# Side-chain replacements in a nanobody against an acetyltransferase

The target was an acetyltransferase from Pseudomonadota, possibly a single domain of it.

Target sequence: MEQQVLEEALRRVAEATRAACVRAAADGYERAGLGGLCEAGRWEMALDSIQSLDVKAIIGELSKVSSEASGADERDRAS

Starting nanobody, numbered sequentially along its chain: DVQLVESGGGLVNPGGSLRLSCAASGRPVSDIGMGWFRQAPGKEREFVVAINSRGKTFDAVSLEGRFTISRDNAKNTVYLQINSLRPEDTAVYYCASGDGTGAPGLILPEDVAYWGQGTLVTVSS

Folding the sequences together gives this model.
Amino acid sequence: MEQQVLEEALRRVAEATRAACVRAAADGYERAGLGGLCEAGRWEMALDSIQSLDVKAIIGELSKVSSEASGADERDRAS
Amino acid sequence: DVQLVESGGGLVNPGGSLRLSCAASGRPVSDIGMGWFRQAPGKEREFVVAINSRGKTFDAVSLEGRFTISRDNAKNTVYLQINSLRPEDTAVYYCASGDGTGAPGLILPEDVAYWGQGTLVTVSS
Repeated sequence: MEQQVLEEALRRVAEATRAACVRAAADGYERAGLGGLCEAGRWEMALDSIQSLDVKAIIGELSKVSSEASGADERDRAS
Repeated sequence: DVQLVESGGGLVNPGGSLRLSCAASGRPVSDIGMGWFRQAPGKEREFVVAINSRGKTFDAVSLEGRFTISRDNAKNTVYLQINSLRPEDTAVYYCASGDGTGAPGLILPEDVAYWGQGTLVTVSS
């Protein structure tokens, strides 16, 4: 397999994971604030939200996006 | 499906202590997030404390550390220890759980998958 193809796949996974971590941390911090936690508790919830991420779910979402793009192409041919 | 049954509510004097219990069935409490909320008359249900599947606990700062959650995995039960009770702690207390899907902790009512029926705590004035 070409090194460029491997690097692209790894880049996509890394970017999706980073985005998921940022969203989880921001959401956990904000929701903890709404729940009345102190700053230390908000930080802990942000970390807990990252630790609760399901890596298999992140990978599955990438596969789902590829499948939806392929399905959309077939629908466009039919019309 | 998770079923939650609270017990231990009652009438308490100011400054007193009370321990509430929540017996869970359907899922191990060690595998899901658990928590306690309360609802005073005329108010919305509010967060009190939570414990996640890893055993980390979270509490509302306004309660000044007077409320402690713990769990007993062998009995599939969580507890709420309430110390230094005040009249404003009068409320119906609800046990809450997640569904184990990996959602962040049970901080807001909309995060809760399953509710108990509640147990009334009344602190005399």

All structures and binding effects described here were predicted by computation, not measured.

## 1. N52->D, G102->M and G105->E

The variant combining N52->D in CDR2 with G102->M and G105->E in CDR3 was expected to be a weaker binder than the starting design. The binder's N52 had hydrogen-bonded to target D48, whereas D52 set a second negative charge beside it. M102 gained contact with target D48 and S52, and E105 found no steady partner. Repulsion plausibly contributed, although no replacement was isolated.

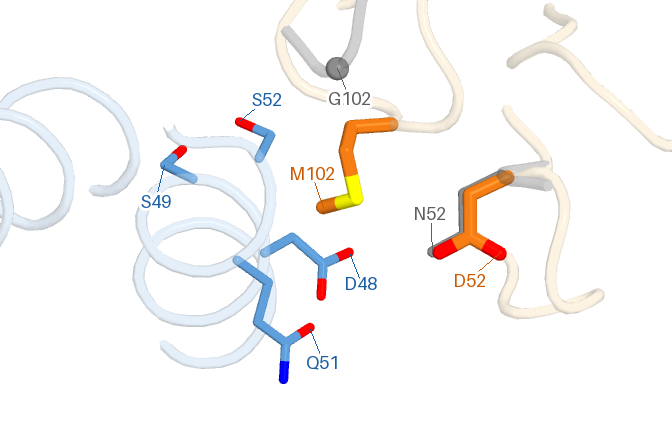
G102->M and N52->D near target D48, S49, Q51 and S52, with the old binder overlaid on the new pose, old side chains gray, new ones orange and target residues blue. Here and below, any dashes link polar atoms that lie close in one sampled model; only those that persist from model to model count as bonds in the text.

## 2. K56->I, T101->P and L108->R

With K56->I, T101->P and L108->R, predicted binding was essentially unchanged. I56 gave up the lysine's salt bridge to target E44, and P101 only grazed target S52. L108 had rested against target R31 and L34, while R108 brought like charge near R31. New backbone hydrogen bonds, from binder G102 to target S52 and binder A103 to target D48, may have compensated. The starting design remained the parent sequence.

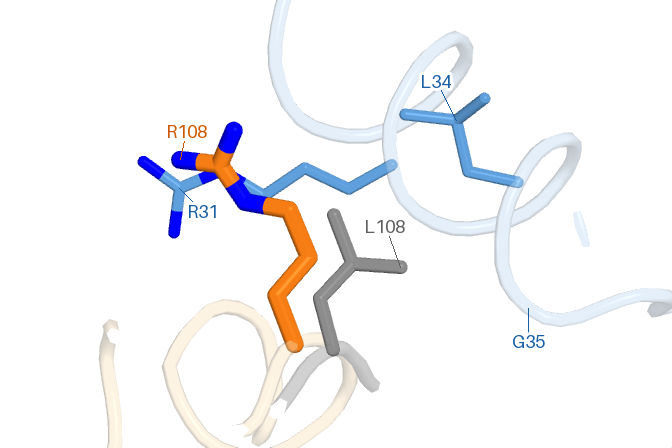
L108->R beside target R31, L34 and G35.

## 3. F58->A, I107->S and D111->L

Together, F58->A, I107->S and D111->L scored far below the parent sequence, and no reliable complex was predicted. The binder's F58 had lain against target L37, E44, M45 and D48, its I107 against G35, L37 and M45, and its D111 had paired with R31. Removing two large hydrophobic side chains and a salt bridge probably took away too much support.

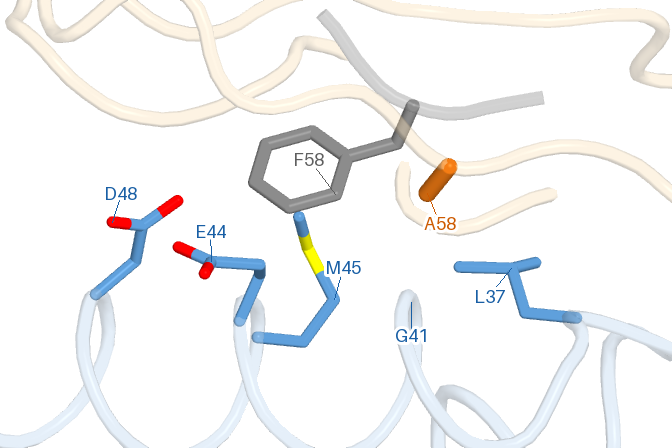
F58->A with target L37, E44, M45 and D48.

## 4. R54->N, K56->Y and F58->V

Predicted binding was greatly reduced by R54->N, K56->Y and F58->V, all in CDR2. The nanobody could not be placed with confidence. R54 and K56 had formed salt bridges with target D48 and E44, respectively, so the loop had lost both charges facing these acids, as well as its aromatic ring at position 58.

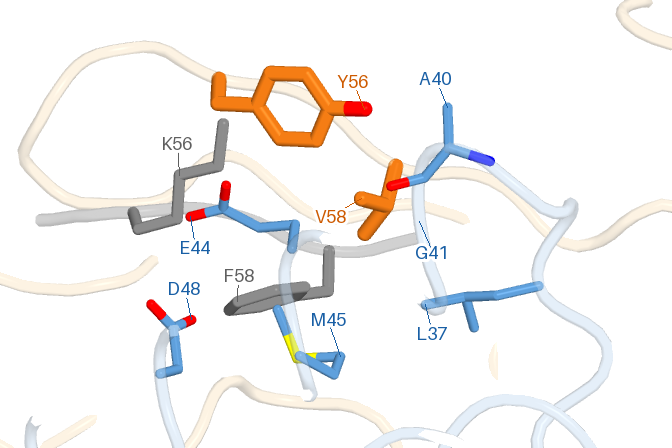
F58->V and K56->Y with target L37, E44, M45 and D48.

## 5. N52->Y, F58->M and G105->M

A variant carrying N52->Y, F58->M and G105->M was expected to be a much weaker binder, with no dependable binding mode. N52 and G105 had both sat near target D48, where larger side chains may have caused crowding. Methionine at 58 was still hydrophobic but lacked the flat face of phenylalanine. These effects could not be separated.

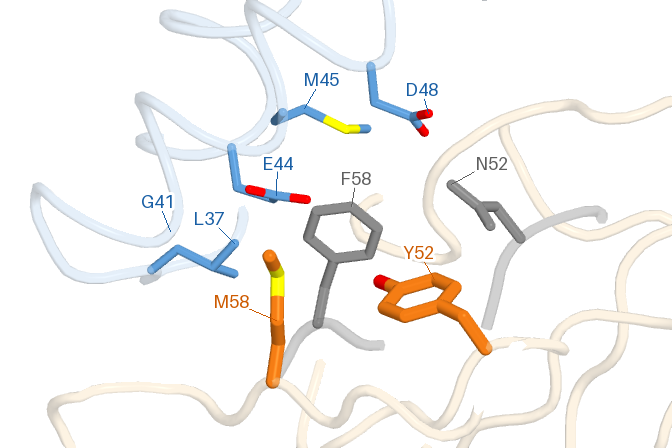
F58->M and N52->Y with target L37, E44, M45 and D48.

## 6. F58->R

On its own, F58->R scored far below the parent sequence and left the complex poorly defined. Arginine might have complemented target E44 and D48, but the ring it replaced had also covered L37 and M45. A charged, flexible side chain apparently could not substitute on that nonpolar surface.

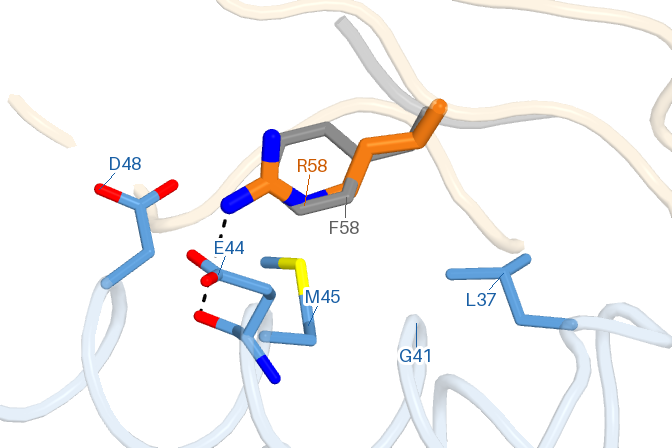
F58->R with target L37, E44, M45 and D48.

## 7. R54->I, G105->H and I107->L

The replacements R54->I, G105->H and I107->L sharply reduced predicted binding, and no credible pose emerged. Isoleucine could not reproduce the salt bridge and hydrogen bond that R54 made to target D48. Histidine added bulk where glycine had skimmed target M45 and D48, and leucine reshaped a hydrophobic contact. Responsibility could not be assigned to any one.

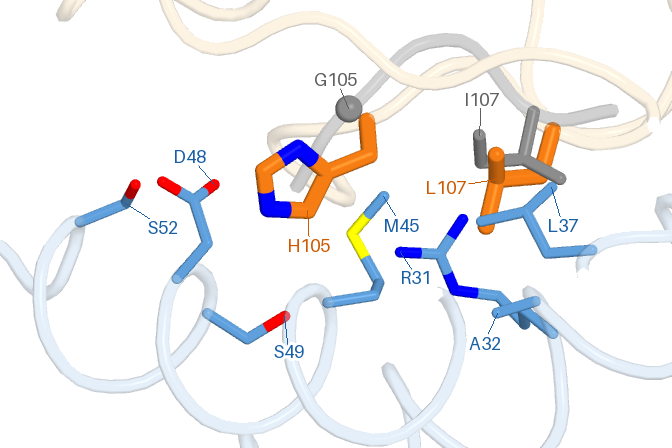
I107->L and G105->H with target R31, L37, M45 and D48.

## 8. F58->E, L108->F and D111->M

With F58->E, L108->F and D111->M, the nanobody was expected to be a far weaker binder, and its placement was uncertain. Glutamate put negative charge where the ring had met target E44 and D48, probably an unfavorable setting. The other replacements enlarged the side chain next to target L34 and removed the acid paired with target R31.

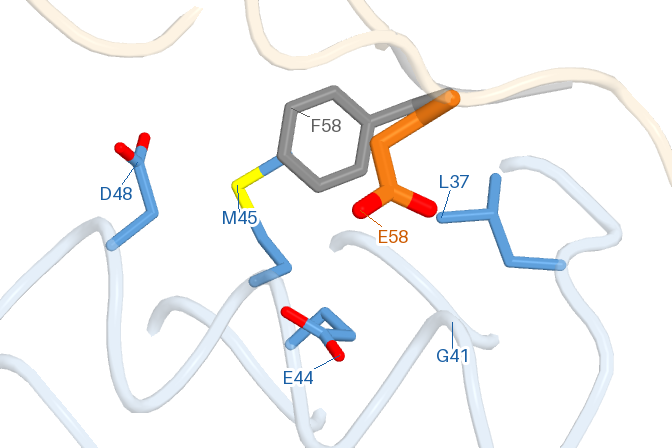
F58->E near target L37, E44, M45 and D48, with the variant overlaid on the earlier design's pose.

## 9. K56->T, P104->R and E110->D

Predicted binding was improved by K56->T, P104->R and E110->D, and this variant became the parent sequence. P104 had touched target S49, whereas R104 extended along G28, R31 and M45, despite the like charge of R31. The backbone of binder A103 gained a hydrogen bond to target D48. T56 surrendered the salt bridge to target E44, and position 110 had no steady contact before or after. The wider reach of R104 was a plausible source of the gain, but it was not tested alone.

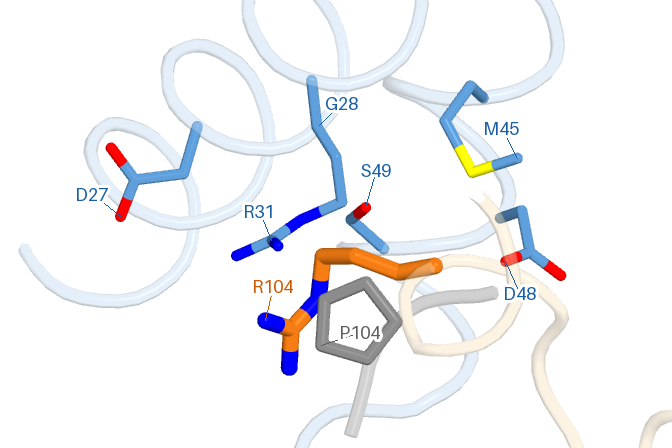
P104->R with target D27, G28, R31, M45 and S49.

## 10. N52->H

The single replacement N52->H scored far below the new parent sequence. Asparagine had hydrogen-bonded to target D48, but histidine lay against E44 and the pose shifted. Binder R54 moved its salt bridge from target D48 to E44 and lost hold of Q51. The small amide therefore seemed to help keep CDR2 aligned on the target helix.

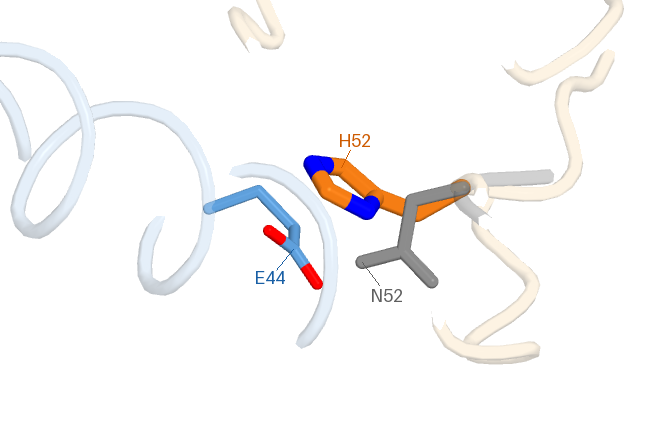
N52->H beside target E44, with the old binder overlaid on the new pose.

## 11. A103->M, L108->S and D111->E

Combining A103->M, L108->S and D111->E gave what was expected to be a much weaker binder. M103 kept the backbone hydrogen bond to target D48 and added contact with M45 and D48, while E111 preserved the salt bridge to target R31. However, S108 lost the leucine's contacts, and binder R104 no longer leaned on R31. Thinner packing on this side may have mattered, though the contacts did not fully explain so large a decline.

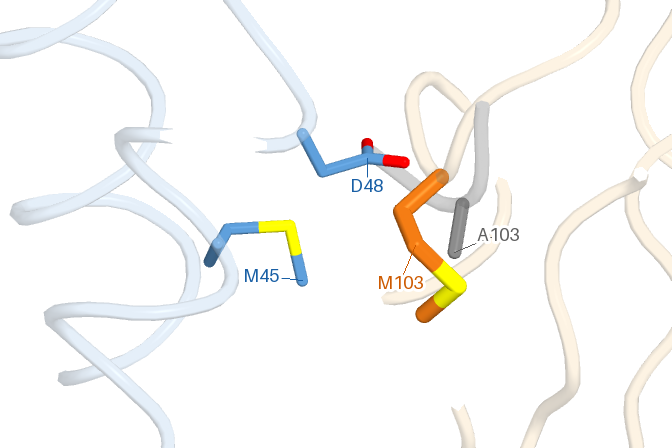
A103->M beside target M45 and D48.

## 12. I107->L

I107->L alone scored above the parent sequence and was carried forward. In that parent, isoleucine touched target R31 and M45. Leucine kept both and also reached A32 and L37, while binder R54 gained a hydrogen bond to target S52. Branching one carbon farther from the backbone probably fitted this largely nonpolar patch better. The same replacement had been part of variant 7, which showed how a combination could conceal a useful change.

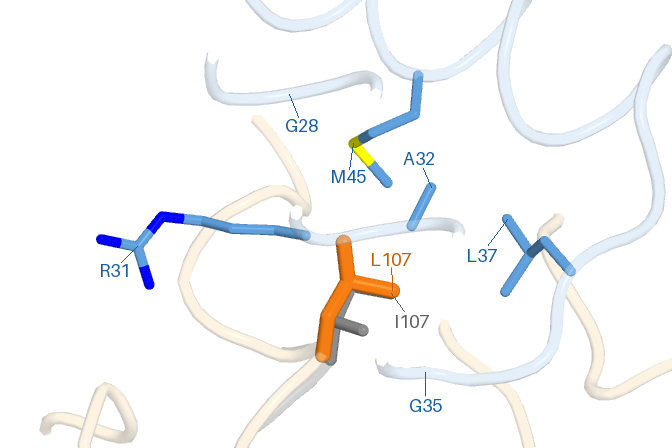
I107->L with target R31, A32, L37 and M45.

## 13. A103->Y

After A103->Y, predicted binding was severely reduced, and no trustworthy pose remained. Alanine had bonded to target D48 through its backbone, which held the loop close to the helix. A bulky aromatic ring was probably hard to accommodate there.

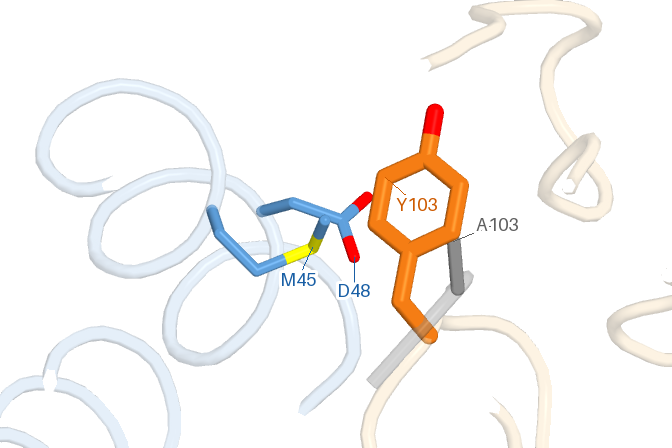
A103->Y beside target M45 and D48.

## 14. L107->R

The L107->R variant was expected to be a far weaker binder. Arginine still touched target R31 and M45 but lost A32 and L37, and its charge lay close to that of R31. It formed a salt bridge with target D27, while binder R104 lost the one it made to D27 in the parent sequence. In effect, the new ion pair seemed merely to displace an existing one, at the cost of hydrophobic contact.

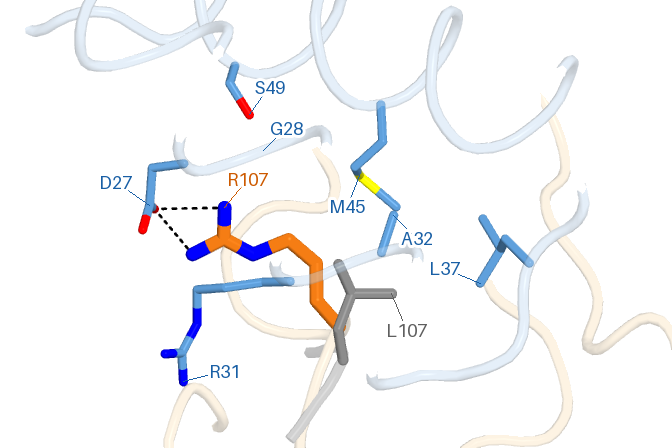
L107->R with target D27, R31, A32, L37 and M45.

## 15. L107->M

L107->M left predicted binding about the same, and leucine was retained. Methionine met the same target residues, R31, A32, L37 and M45. The site thus appeared to accept either nonpolar side chain, provided it covered the whole patch.

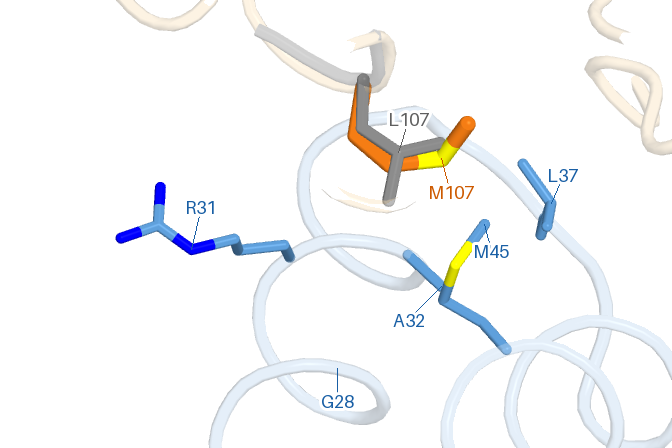
L107->M with target R31, A32, L37 and M45.

## 16. F58->V

Introduced alone, F58->V scored below the parent sequence. Valine maintained contact with target L37 and M45 but no longer reached E44 and D48, and added contacts from CDR3 did not make up the difference. Unlike arginine in an earlier parent sequence, it preserved a defined complex. This suggested that both hydrophobicity and size mattered at 58.

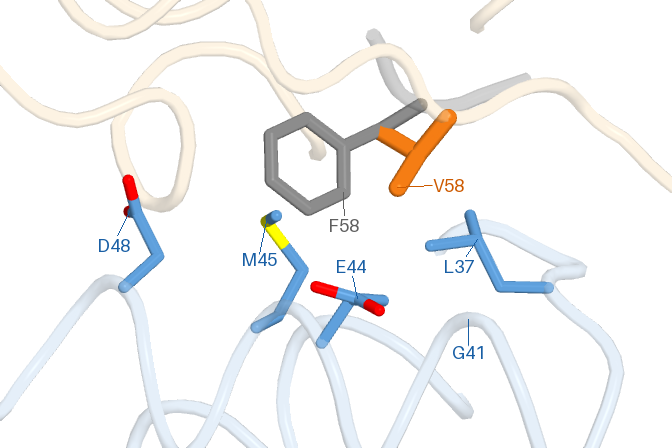
F58->V with target L37, E44, M45 and D48.

## 17. N52->S, A103->V and L108->R

Predicted binding was much reduced with N52->S, A103->V and L108->R. The pose shifted, with S52 hydrogen-bonding to target E44 instead of D48 and binder R54 also switching to E44. V103 made side-chain contacts but lost the backbone bond to D48, and R108 left target L34. The slippage resembled that caused by N52->H, which hinted at position 52 without isolating it.

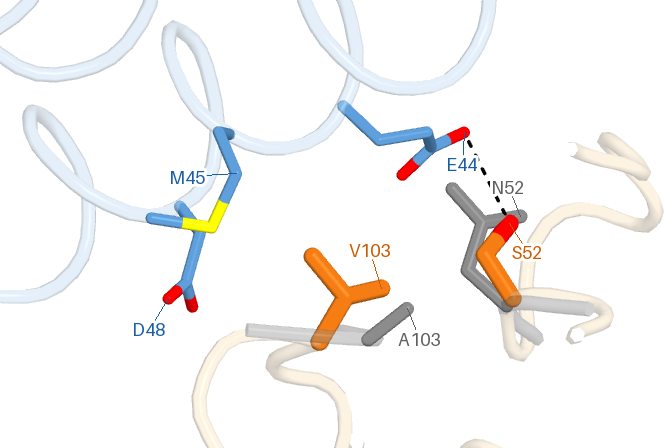
A103->V and N52->S near target E44, M45 and D48, with the old binder overlaid on the new pose.

## 18. R54->K, L107->R and D111->T

The set R54->K, L107->R and D111->T scored far below the parent sequence and yielded no convincing complex. Lysine kept the charge but lacked the guanidinium group of R54, which had engaged target D48, Q51 and S52. Threonine could not form the salt bridge to target R31. Because L107->R had been very unfavorable alone, little could be inferred about the other two.

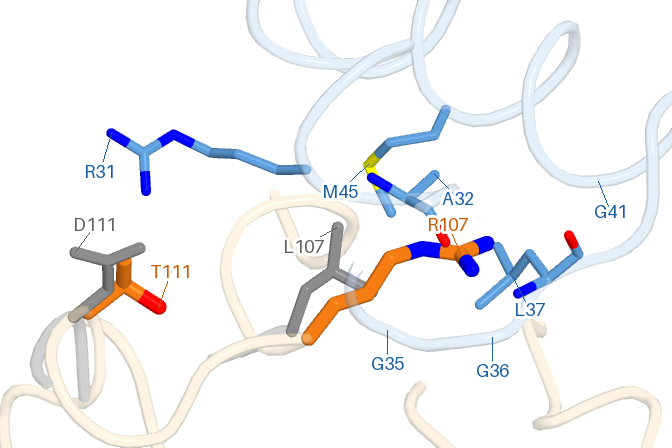
L107->R and D111->T near target R31, A32, L37 and M45, with the variant overlaid on the earlier design's pose.

## 19. G102->N

With G102->N, the nanobody was expected to be a much weaker binder, and its position could not be resolved. Glycine had hydrogen-bonded to target S52 through its backbone, and may have allowed a close approach or loop conformation that asparagine disfavored. Methionine here had retained a pose in variant 1, so a side chain was not strictly excluded, though that variant also scored below its parent.

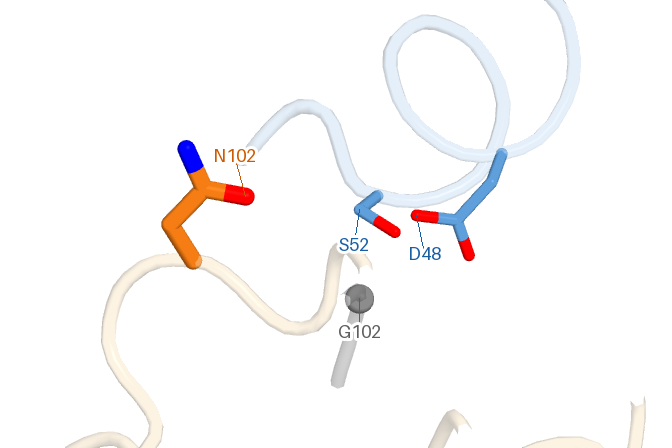
G102->N near target D48 and S52, with the variant overlaid on the earlier design's pose.

## What the predictions favored

The best design was variant 12, carrying K56->T, P104->R, I107->L and E110->D. It scored far above the starting design, and its modelled interface was moderately confident.

Final sequence: DVQLVESGGGLVNPGGSLRLSCAASGRPVSDIGMGWFRQAPGKEREFVVAINSRGTTFDAVSLEGRFTISRDNAKNTVYLQINSLRPEDTAVYYCASGDGTGARGLLLPDDVAYWGQGTLVTVSS

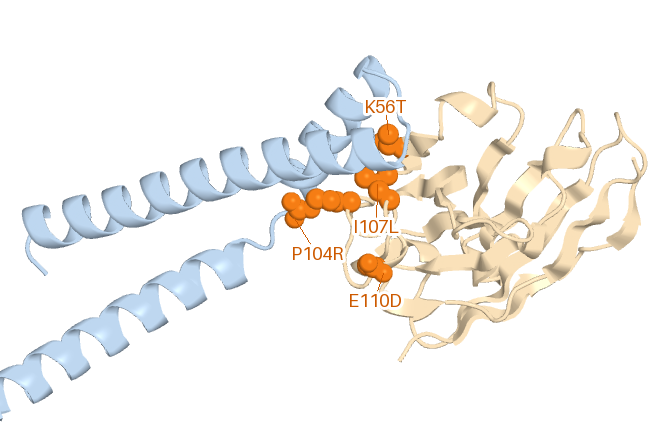
The whole final complex, with the target pale blue, the binder pale orange and side chains that differ from the start as orange spheres.

The predictions favored hydrophobic cover over target L37 and M45, supplied by a large aromatic ring at binder position 58 and leucine or methionine at 107. At the edge of this patch, framework F47 touched target L37, framework V61 made a backbone hydrogen bond to target G36, and binder L108 met target L34.

Around target D48, they favored the amide of binder N52, the charge and hydrogen bonds of R54, and small residues at 102 and 103, whose backbones bonded to target S52 and D48. On the other helix, binder R104 paired with target D27 and binder D111 with target R31, although neither these nor R54 was tested singly. The salt bridge from binder position 56 to target E44 appeared dispensable.

The changes to avoid were charge at 58 or 107, a smaller side chain at 58, added bulk at 102 or 103, and replacements at 52, which brought like charge near D48, let CDR2 slide toward E44 or accompanied loss of the pose.